Researcher: Let's start with the surface the binder covers: a largely helical face of a globin from Myida, possibly one domain of the full protein. Globins are best known for carrying oxygen on a heme group. The binder is an 83-residue minibinder. Here are the two sequences.

Target sequence: MPADSRPEVEAPCASTGLLASQKVVIATSWAVMMENPTENGVEMFVRLFKNYPDVQGHFAKLSTLSVEELKRSPVLIAHAQKALAAINHLVDSLDEPGELVASIQNLAQDHQHRGVTSDDFKIVLSTLQSHLAHVLKDRYDDVTATAWKQCCDVIWSVVDADMNKNS

Starting binder sequence: MDEYYRRLLEIVERGTLDEVLAVLAVAARRNRKAFLRADGRARREGRSSPRGLLAALIEELPSERQAARILREARRYVERQRR

Here is the predicted structure of the unmutated complex.
């Protein structure tokens, strides 16, 4: 049994704590989001602003827009596209811990000078998970939810550590 | 017949779990439409295990070129997982 003579032990990644199977589940569920990245990005931010109006205040050009105005806003569309591309890069980097950490630190620094806190990042990451659950429906099983929670917890911990170091 | 499709079938039959998972992760990123069709097929046919899903993916890949790309990138993915 050639495959059996190579022990298949799924150990967590030392840098991320993710199992290889969890990285696959994240990549495969994320593929659904990337079929309609602009639509999903806009809907995610509309959900974020509806539930957390204070976060909307970080976006001067968007802060007074209604839900219907947000859905049509070129400013929101552009930001949503950049946000989805950034998350896509993080997902693509899960197998490269050095690149992953550096990318998260760059995101943290870009937002910190605008008054965005690690608590704000936690809210966004929670909103991402809620939106994934909405989009994936029955595909968002316990395994998928657990993988995304672990991934988002790692992202947040890097953001929080970076923002505390540079505050 | 086609060398890269044959090598993917060998991974289904005799590959390690790491190799199977790497092919799936690469396909989910690089061949999203084929991957999503494979996932749907595997779920409908009751073969949603990693190897069953990989077998379904081979059926949905449109070309030998895409199979070759997946194999090359999956090797690099396996190497990264050992860090």
């Amino acid at each position: 049994m050639p495959a059996d003579s190579r022990p298949e032990v799924e150990a967590p990644c030392a840098s991320t704590g993710l199992l290889a199977s969890q990285k696959v589940v994240i990549a495969t569920s994320w593929a659904v989001m990337m079929e309609n990245p602009t639509e999903n990005g806009v809907e995610m931010f509309v959900r974020l602003f509806k539930n957390y109006p204070d976060v909307q205040g970080h976006f001067a050009k968007l802060s007074t827009l209604s839900v219907e105005e947000l859905k049509r806003s070129p400013v929101l569309i552009a930001h949503a596209q950049k946000a989805l591309a950034a998350i896509n890069h993080l997902v693509d980097s899960l197998d490269e811990p050095g690149e992953l950490v550096a990318s998260i630190q760059n995101l943290a620094q870009d937002h910190q000078h605008r008054g965005v806190t690690s608590d704000d990042f936690k809210i966004v990451l929670s909103t991402l998970q809620s939106h994934l659950a909405h989009v994936l429906k029955d595909r968002y099983d316990d395994v998928t939810a657990t993988a995304w929670k672990q991934c988002c917890d790692v992202i947040w911990s890097v953001v929080d550590a970076d923002m505390n170091k540079n505050s | 017949m086609d060398e890269y499709y044959r090598r993917l079938l060998e991974i289904v039959e005799r590959g390690t779990l790491d190799e199977v998972l790497a092919v799936l992760a690469v396909a989910a990123r690089r061949n999203r439409k084929a991957f999503l069709r494979a996932d749907g097929r595997a779920r409908r046919e009751g073969r949603s295990s990693p190897r069953g899903l990989l077998a379904a993916l081979i059926e949905e890949l449109p070309s030998e070129r895409q199979a070759a790309r997946i194999l090359r990138e999956a090797r690099r993915y396996v190497e990264r997982q050992r860090r």

What does that face offer a binder?

Modeller: Mostly small and nonpolar side chains, ringed by charge. Target Ala20, Ser21, Val24, Ala27, Thr28 and Ala31 make a shallow strip. Around it lie acidic Glu35, Asp92, Asp95 and Glu96, and basic Lys23 and Arg139. In the starting design, binder Leu21 and Ala28 on helix 2 and Phe35 on helix 3 cover parts of the strip. Binder Arg29 pairs with target Asp92, Asp39 with Arg139, and Arg80 on helix 5 with Asp95 and Glu96. Nothing here has been measured in a lab: the structures are computed, and each effect is called from how a structure prediction model scores the interface.

Researcher: Take helix 2 first. What happens to binding if we go with leucine 21 to tyrosine?

Modeller: Nothing much; predicted binding is roughly unchanged, so the starting design stays the running best. Leu21 rests on target Ala20, Ser21 and Val24. Tyr21 keeps all three and also reaches Glu10. The likely reason is that the larger aromatic ring still fits this shallow patch, but the extra contact adds little.

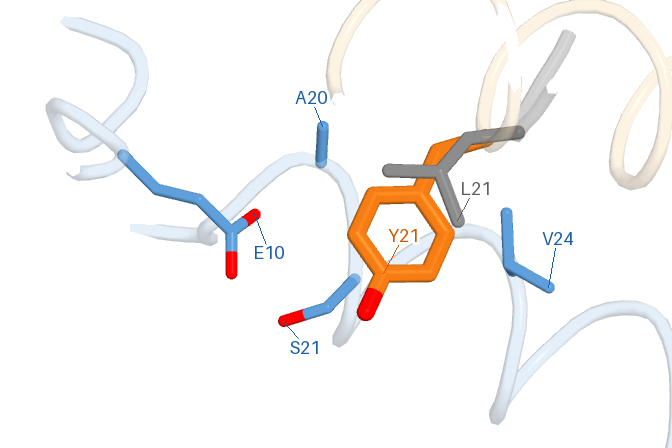
Leucine 21 to tyrosine, with the old side chain in gray, the new one in orange and target Glu10, Ala20, Ser21 and Val24 in blue. Throughout, dashed lines are the polar contacts of just the one model drawn; some don't hold up in repeat predictions, and the text doesn't count them.

Researcher: If you have time, could you check for me whether alanine 28 to proline, also on helix 2, gives the target a stronger partner than the running best?

Modeller: Yes, a far stronger partner is predicted, and proline 28 is carried forward. The residue's own contacts don't explain it: Ala28 touches target Ala27 and Thr28, while Pro28 touches only Ala27. The gains are around it. Binder Leu24 now meets Val24, the Arg29 side chain hydrogen-bonds to the backbone of Asp92, and Arg32 gives up a hydrogen bond to Asn88 for a salt bridge with Glu35. My inference is that these neighbours matter more than proline's own touch.

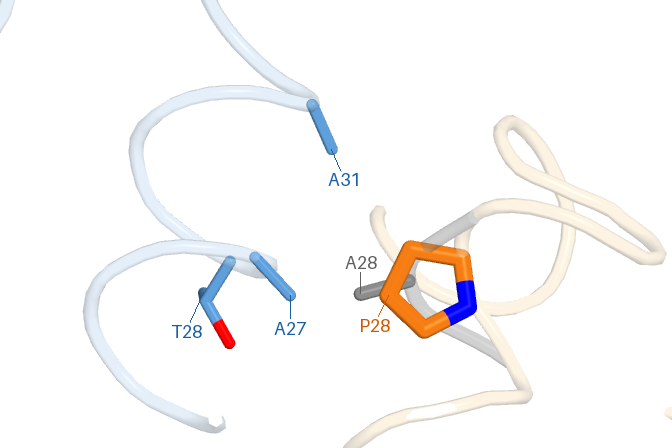
Alanine 28 to proline, shown with target Ala27, Thr28 and Ala31.

Researcher: True or false: compared with the running best, arginine 32 to isoleucine on helix 3 changes binding to the target very little.

Modeller: False; predicted binding deteriorates badly, and Arg32 stays. Arg32 lies against target Ala31 and Met34 and pairs with Glu35. With Ile32 the model finds no placement it trusts, so there are no new contacts to compare. Isoleucine is nonpolar and has no charge to offer Glu35, which probably contributes.

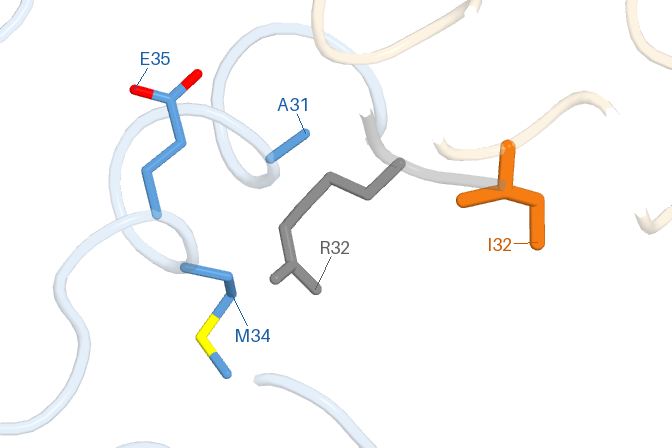
Arginine 32 to isoleucine, shown with target Ala31, Met34 and Glu35.

Researcher: Up, down, or flat: binding after a double change, arginine 29 to methionine with leucine 36 to valine?

Modeller: Down, and by a large margin in the prediction; neither mutation is kept. Arg29 holds Asp92 and forms a salt bridge with Asp95, while Leu36, on helix 3, covers target Ala31, Val32 and Glu35. The pose of the double mutant is too uncertain to read. Valine is smaller than leucine and may cover that patch less well, but this design can't say which mutation does the harm.

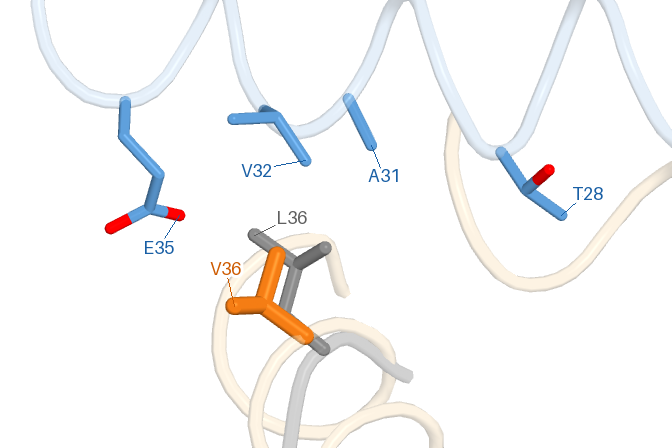
The leucine 36 to valine half of the pair, shown with target Thr28, Ala31, Val32 and Glu35.

Researcher: Back to position 21. What happens to binding of the target when the binder carries leucine 21 to methionine?

Modeller: Binding probably deteriorates, by a lot, so Leu21 remains. The contacts hardly account for it. Met21 touches the same Ala20, Ser21 and Val24 as Leu21 does, and the only listed loss is binder Leu36's contact with target Val32. A drop this large is left unexplained.

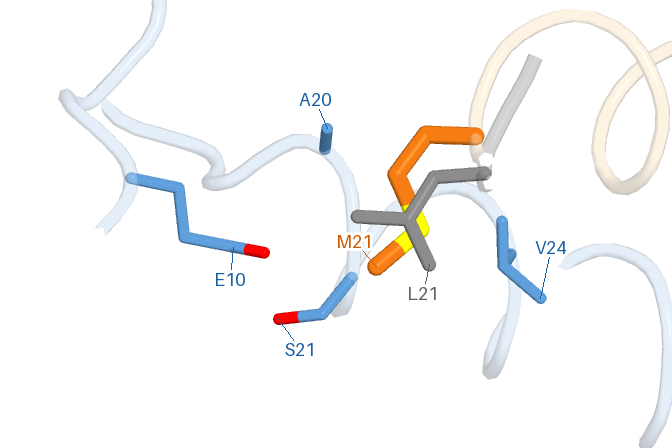
Leucine 21 to methionine, shown with target Glu10, Ala20, Ser21 and Val24.

Researcher: What happens to binding if we go with proline 28 to aspartate?

Modeller: It gets much weaker in the prediction, and Pro28 stays. Pro28 sits against target Ala27, a small nonpolar side chain. Asp28 leaves the model without a dependable pose. A negative charge gains nothing from alanine, so it is plausibly a poor match for this spot.

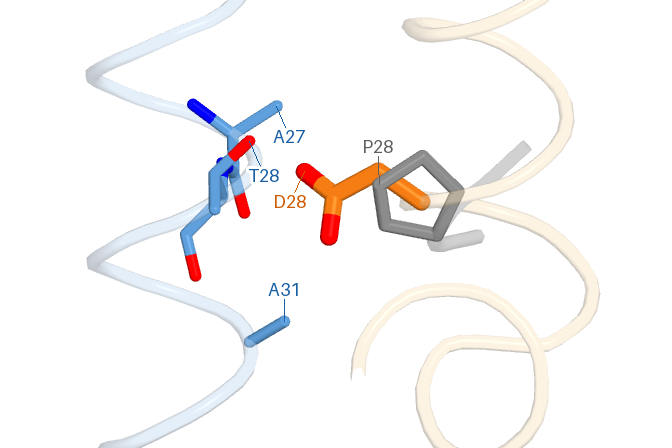
Proline 28 to aspartate, laid onto the earlier design's pose, with target Ala27, Thr28 and Ala31.

Researcher: If you have time, could you check whether leucine 17 to arginine, nearer the start of helix 2, gives the target a stronger partner than the running best?

Modeller: No, a much weaker one is predicted, and Leu17 is kept. In the running best, Leu17 touches target Glu8 and its backbone hydrogen-bonds to that residue. Arg17 can't be placed with confidence. On charge alone, arginine ought to suit Glu8, so simple chemistry doesn't account for this loss.

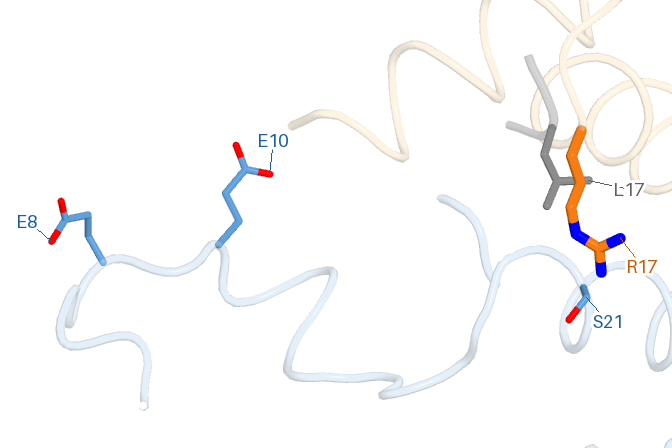
Leucine 17 to arginine, shown with target Glu8, Glu10 and Ser21.

Researcher: True or false: compared with the running best, arginine 29 to methionine, this time on its own, changes binding to the target very little.

Modeller: False; predicted binding improves, and methionine 29 joins proline 28 in the running best. Arg29 gives up its polar contacts with Asp92 and Asp95. Met29 instead covers target Trp30, Val91 and Asp92, while binder Arg30 picks up a salt bridge with Asp92. A nonpolar side chain probably suits Trp30 and Val91, with Arg30 now answering the acid. It also means methionine 29 alone doesn't explain the failed pair, which puts more suspicion on valine 36, though that was never tried by itself.

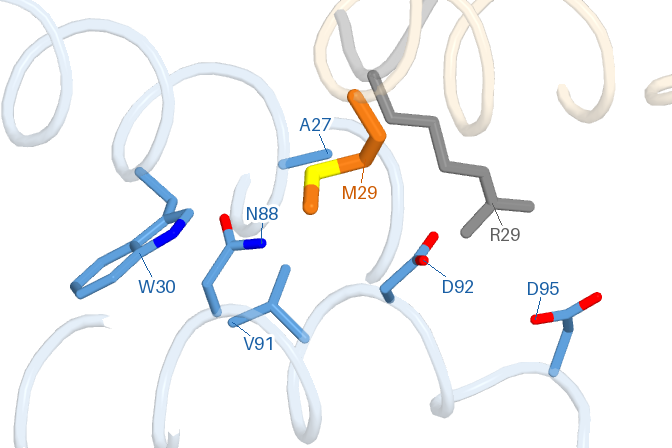
Arginine 29 to methionine, shown with target Ala27, Trp30, Asn88, Val91, Asp92 and Asp95.

Researcher: Up, down, or flat: binding after leucine 21 to glutamate together with arginine 32 to glutamate?

Modeller: Down, steeply, by the prediction; both original residues stay. Leu21 covers Ala20, Ser21 and Val24, and Arg32 pairs with Glu35 while touching Ala31 and Met34. Neither glutamate gets a trustworthy position. Glu32 would put a negative charge where target Glu35 is already negative, a likely problem. The share due to Glu21 can't be separated out.

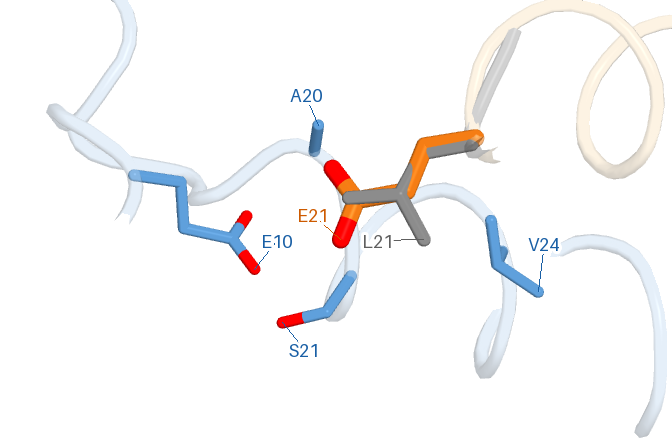
The leucine 21 to glutamate half of the pair, laid onto the earlier design's pose, with target Glu10, Ala20, Ser21 and Val24.

Researcher: What happens to binding of the target when the binder carries aspartate 39 to glutamine on helix 3?

Modeller: Binding probably deteriorates, and heavily, so Asp39 stays. In this running best Asp39 makes only light contact with target Thr28 and Arg139. Gln39 yields no reliable pose. Glutamine is neutral, so it loses the attraction to Arg139, which may be part of the cause, though such light contact makes the size of the drop surprising.

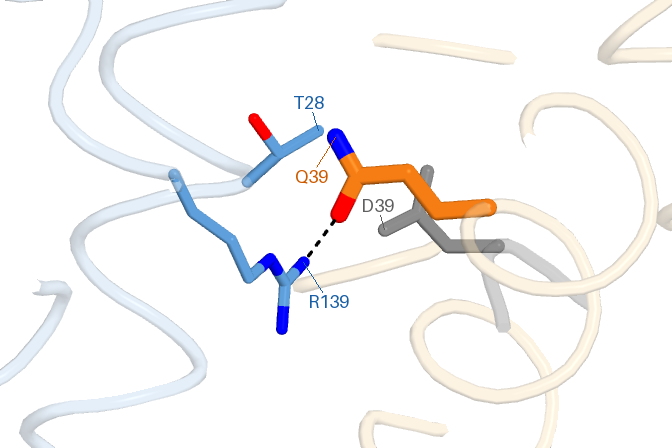
Aspartate 39 to glutamine, shown with target Thr28 and Arg139.

Researcher: What happens to binding if we go with two mutations, alanine 25 to phenylalanine on helix 2 and glycine 40 to aspartate on helix 3?

Modeller: It improves, according to the prediction, and both are carried forward. Ala25 only grazes target Val24 and Ala27, while Phe25 spreads over Lys23, Ala27, Leu94 and Asp95. Gly40 has no steady contact; Asp40 forms a salt bridge with Arg139. Larger nonpolar cover and an opposite charge are both plausible sources of the gain, but the pair doesn't show how it is divided.

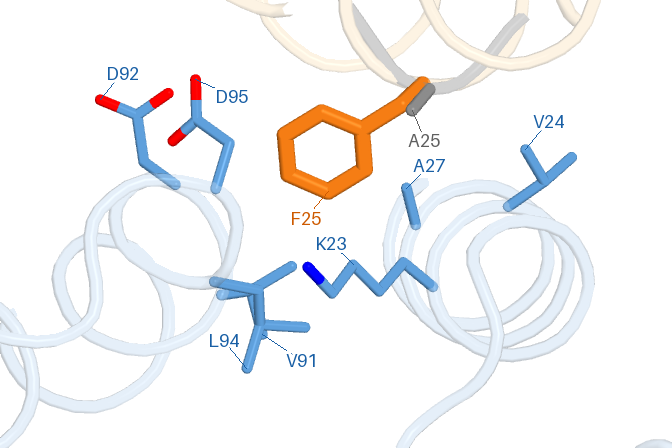
The alanine 25 to phenylalanine half of the pair, shown with target Lys23, Val24, Ala27, Val91, Asp92, Leu94 and Asp95.

Researcher: If you have time, could you check whether phenylalanine 35 to leucine on helix 3 gives the target a stronger partner than the running best?

Modeller: No, a weaker one is predicted, and Phe35 stays. Both side chains rest on target Thr28. Elsewhere, binder Phe25 gains Val24, but Met29 loses Val91 and Arg30 loses its salt bridge with Asp92. Leucine is smaller and lacks the aromatic ring, so it may support the surrounding contacts less well.

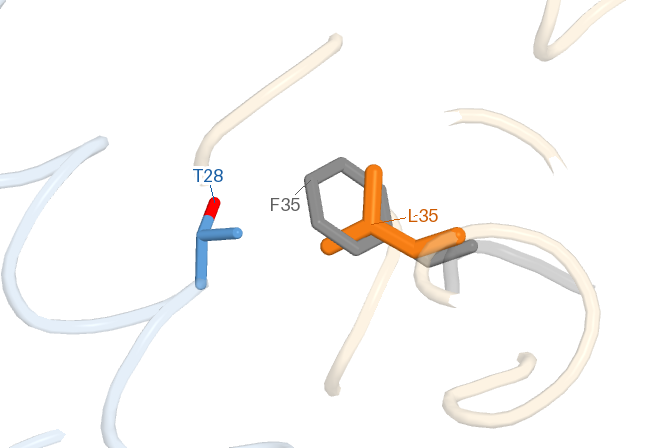
Phenylalanine 35 to leucine, shown with target Thr28.

Researcher: True or false: compared with the running best, arginine 30 to lysine changes binding to the target very little.

Modeller: True, as far as the prediction goes; Arg30 is retained. Arg30 forms a salt bridge with target Asp92, whereas Lys30 has no steady contact. Lysine keeps the positive charge, which may be enough here, and the defined salt bridge seems to add little.

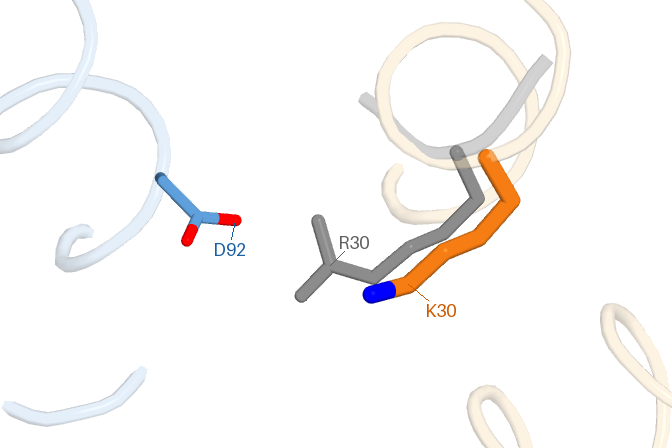
Arginine 30 to lysine, shown with target Asp92.

Researcher: Up, down, or flat: binding after aspartate 39 to tryptophan?

Modeller: Flat, by the prediction, so Asp39 stays in the running best. Asp39 now pairs with Arg139. Trp39 loses that salt bridge but covers both Thr28 and Arg139, and binder Arg43 also comes against Arg139. The broad aromatic surface probably makes up for the lost charge. Glutamine, which failed here in an earlier background, has neither.

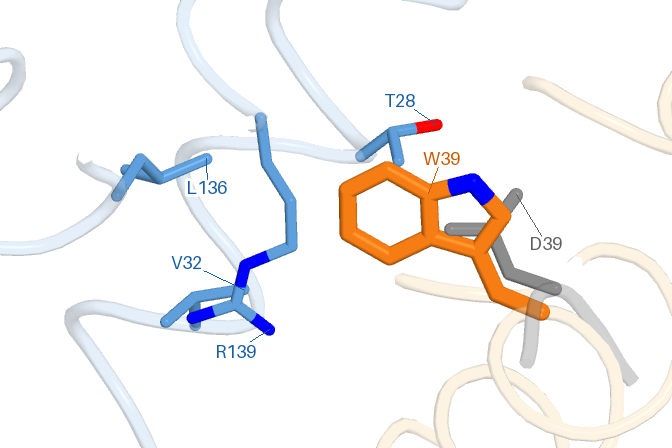
Aspartate 39 to tryptophan, shown with target Thr28, Val32, Leu136 and Arg139.

Researcher: What happens to binding of the target when the binder carries phenylalanine 25 to leucine?

Modeller: Binding probably deteriorates, and Phe25 is kept. Phe25 covers Lys23, Ala27, Leu94 and Asp95; Leu25 keeps only Lys23 and Asp95. Met29 also loses Val91, and Arg30 loses Asp92. Leucine's smaller size is the likely reason it covers less.

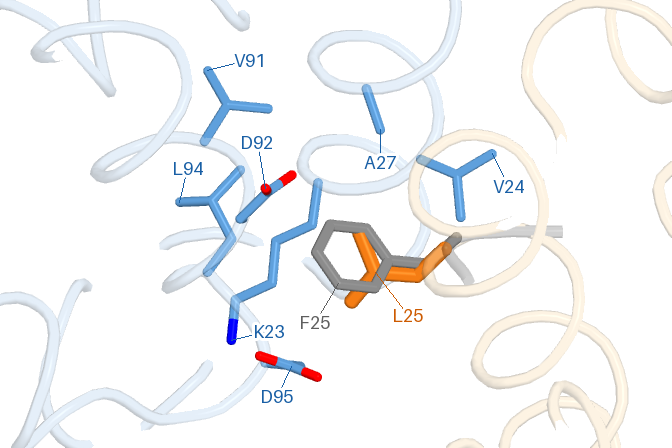
Phenylalanine 25 to leucine, shown with target Lys23, Val24, Ala27, Val91, Asp92, Leu94 and Asp95.

Researcher: Over on helix 5, what happens to binding if we go with tyrosine 77 to isoleucine?

Modeller: Nothing really; it's predicted to stay about the same, and Tyr77 remains. Tyr77 lies against target Asp95, and so does Ile77. The aromatic ring and its hydroxyl group therefore don't seem essential at this position.

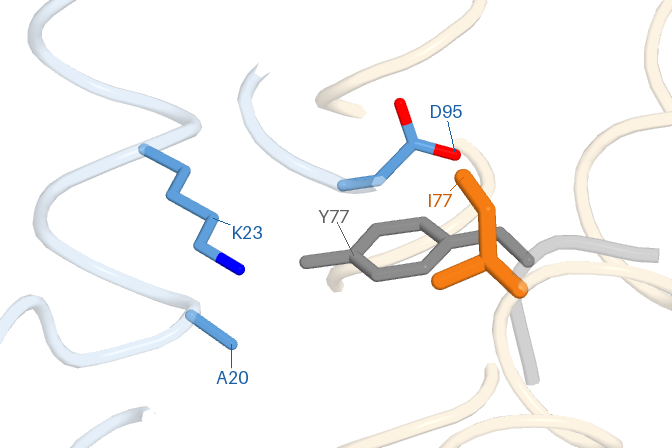
Tyrosine 77 to isoleucine, shown with target Ala20, Lys23 and Asp95.

Researcher: If you have time, could you check whether leucine 17 to phenylalanine combined with leucine 21 to methionine gives the target a stronger partner than the running best?

Modeller: No, an equivalent one is predicted, so neither is adopted. Leu17 barely meets Glu8 and Glu10, while Phe17 covers target Arg6, Pro7 and Glu10. Met21 keeps Leu21's contacts with Ala20, Ser21 and Val24, and binder Met29 gains Ala27. Methionine 21 alone was far worse in an earlier background. The larger Phe17 may compensate, or the changed background may; the pair can't tell us which.

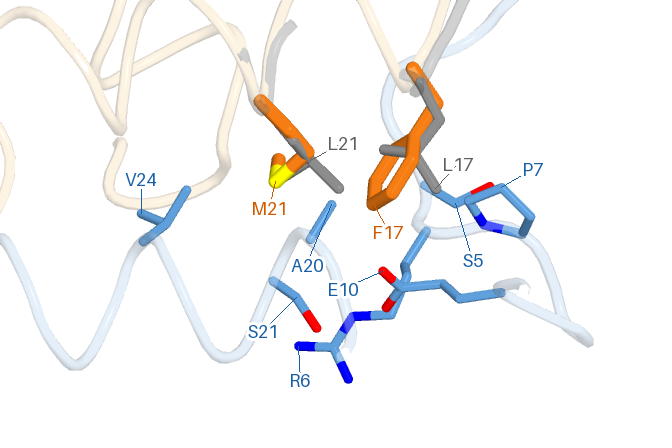
Leucine 17 to phenylalanine and leucine 21 to methionine, shown with target Ser5, Arg6, Pro7, Glu10, Ala20, Ser21 and Val24.

Researcher: True or false: compared with the running best, methionine 29 back to arginine changes binding to the target very little.

Modeller: True, in the prediction, and Met29 stays. Met29 touches Val91 and Asp92. Arg29 gives up Val91 but hydrogen-bonds through its side chain to the backbone of Asp92, while Arg30 loses its salt bridge there. One kind of contact probably offsets the other. Methionine's earlier advantage came before Phe25 and Asp40 were present, so it seems to depend on the background.

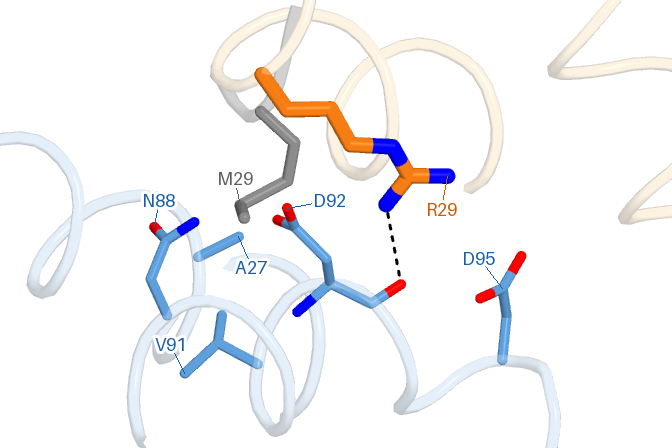
Methionine 29 to arginine, shown with target Ala27, Asn88, Val91, Asp92 and Asp95.

Researcher: So which design is the overall best, and how does it compare with the start?

Modeller: It is the one carrying phenylalanine 25, proline 28, methionine 29 and aspartate 40. It is predicted to bind far better than the starting design, with a confidently modelled interface.

Final binder sequence: MDEYYRRLLEIVERGTLDEVLAVLFVAPMRNRKAFLRADDRARREGRSSPRGLLAALIEELPSERQAARILREARRYVERQRR

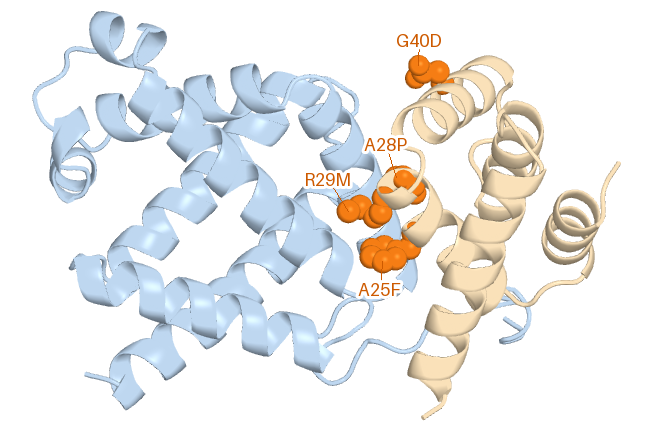
The whole final complex, with the target in pale blue, the binder in pale orange and the side chains that differ from the start as orange spheres.

Researcher: What does this target want from a binder, then?

Modeller: The predictions favor a snug nonpolar centre with charges matched at the edges. On helix 2, position 21 wants a nonpolar or aromatic side chain over Ala20, Ser21 and Val24. Leucine and tyrosine both serve, while methionine is risky without other changes. Position 25 favors phenylalanine over leucine. Position 28 favors proline over alanine and does badly with aspartate. Position 29 takes methionine or arginine about equally in the final background.

On helix 3, position 32 favors arginine, which can pair with Glu35; isoleucine fails there, and glutamate belongs to a failed pair. Position 35 favors phenylalanine over leucine. Leucine 36 is worth keeping, since valine appears only in a losing pair. Near Arg139, position 39 accepts aspartate or tryptophan but not glutamine, and aspartate 40 looks helpful, though it was never tested apart from phenylalanine 25.

Some positions are forgiving: 30 takes arginine or lysine, and 77 takes tyrosine or isoleucine. Position 17 is less so, since arginine fails there, while phenylalanine holds level alongside methionine 21.

What to avoid is a negative charge against the alanine-rich strip or facing Glu35, and smaller side chains where phenylalanine already fills the space. Matching contacts are no guarantee either: methionine 21 keeps leucine's and still falls far behind when tried alone.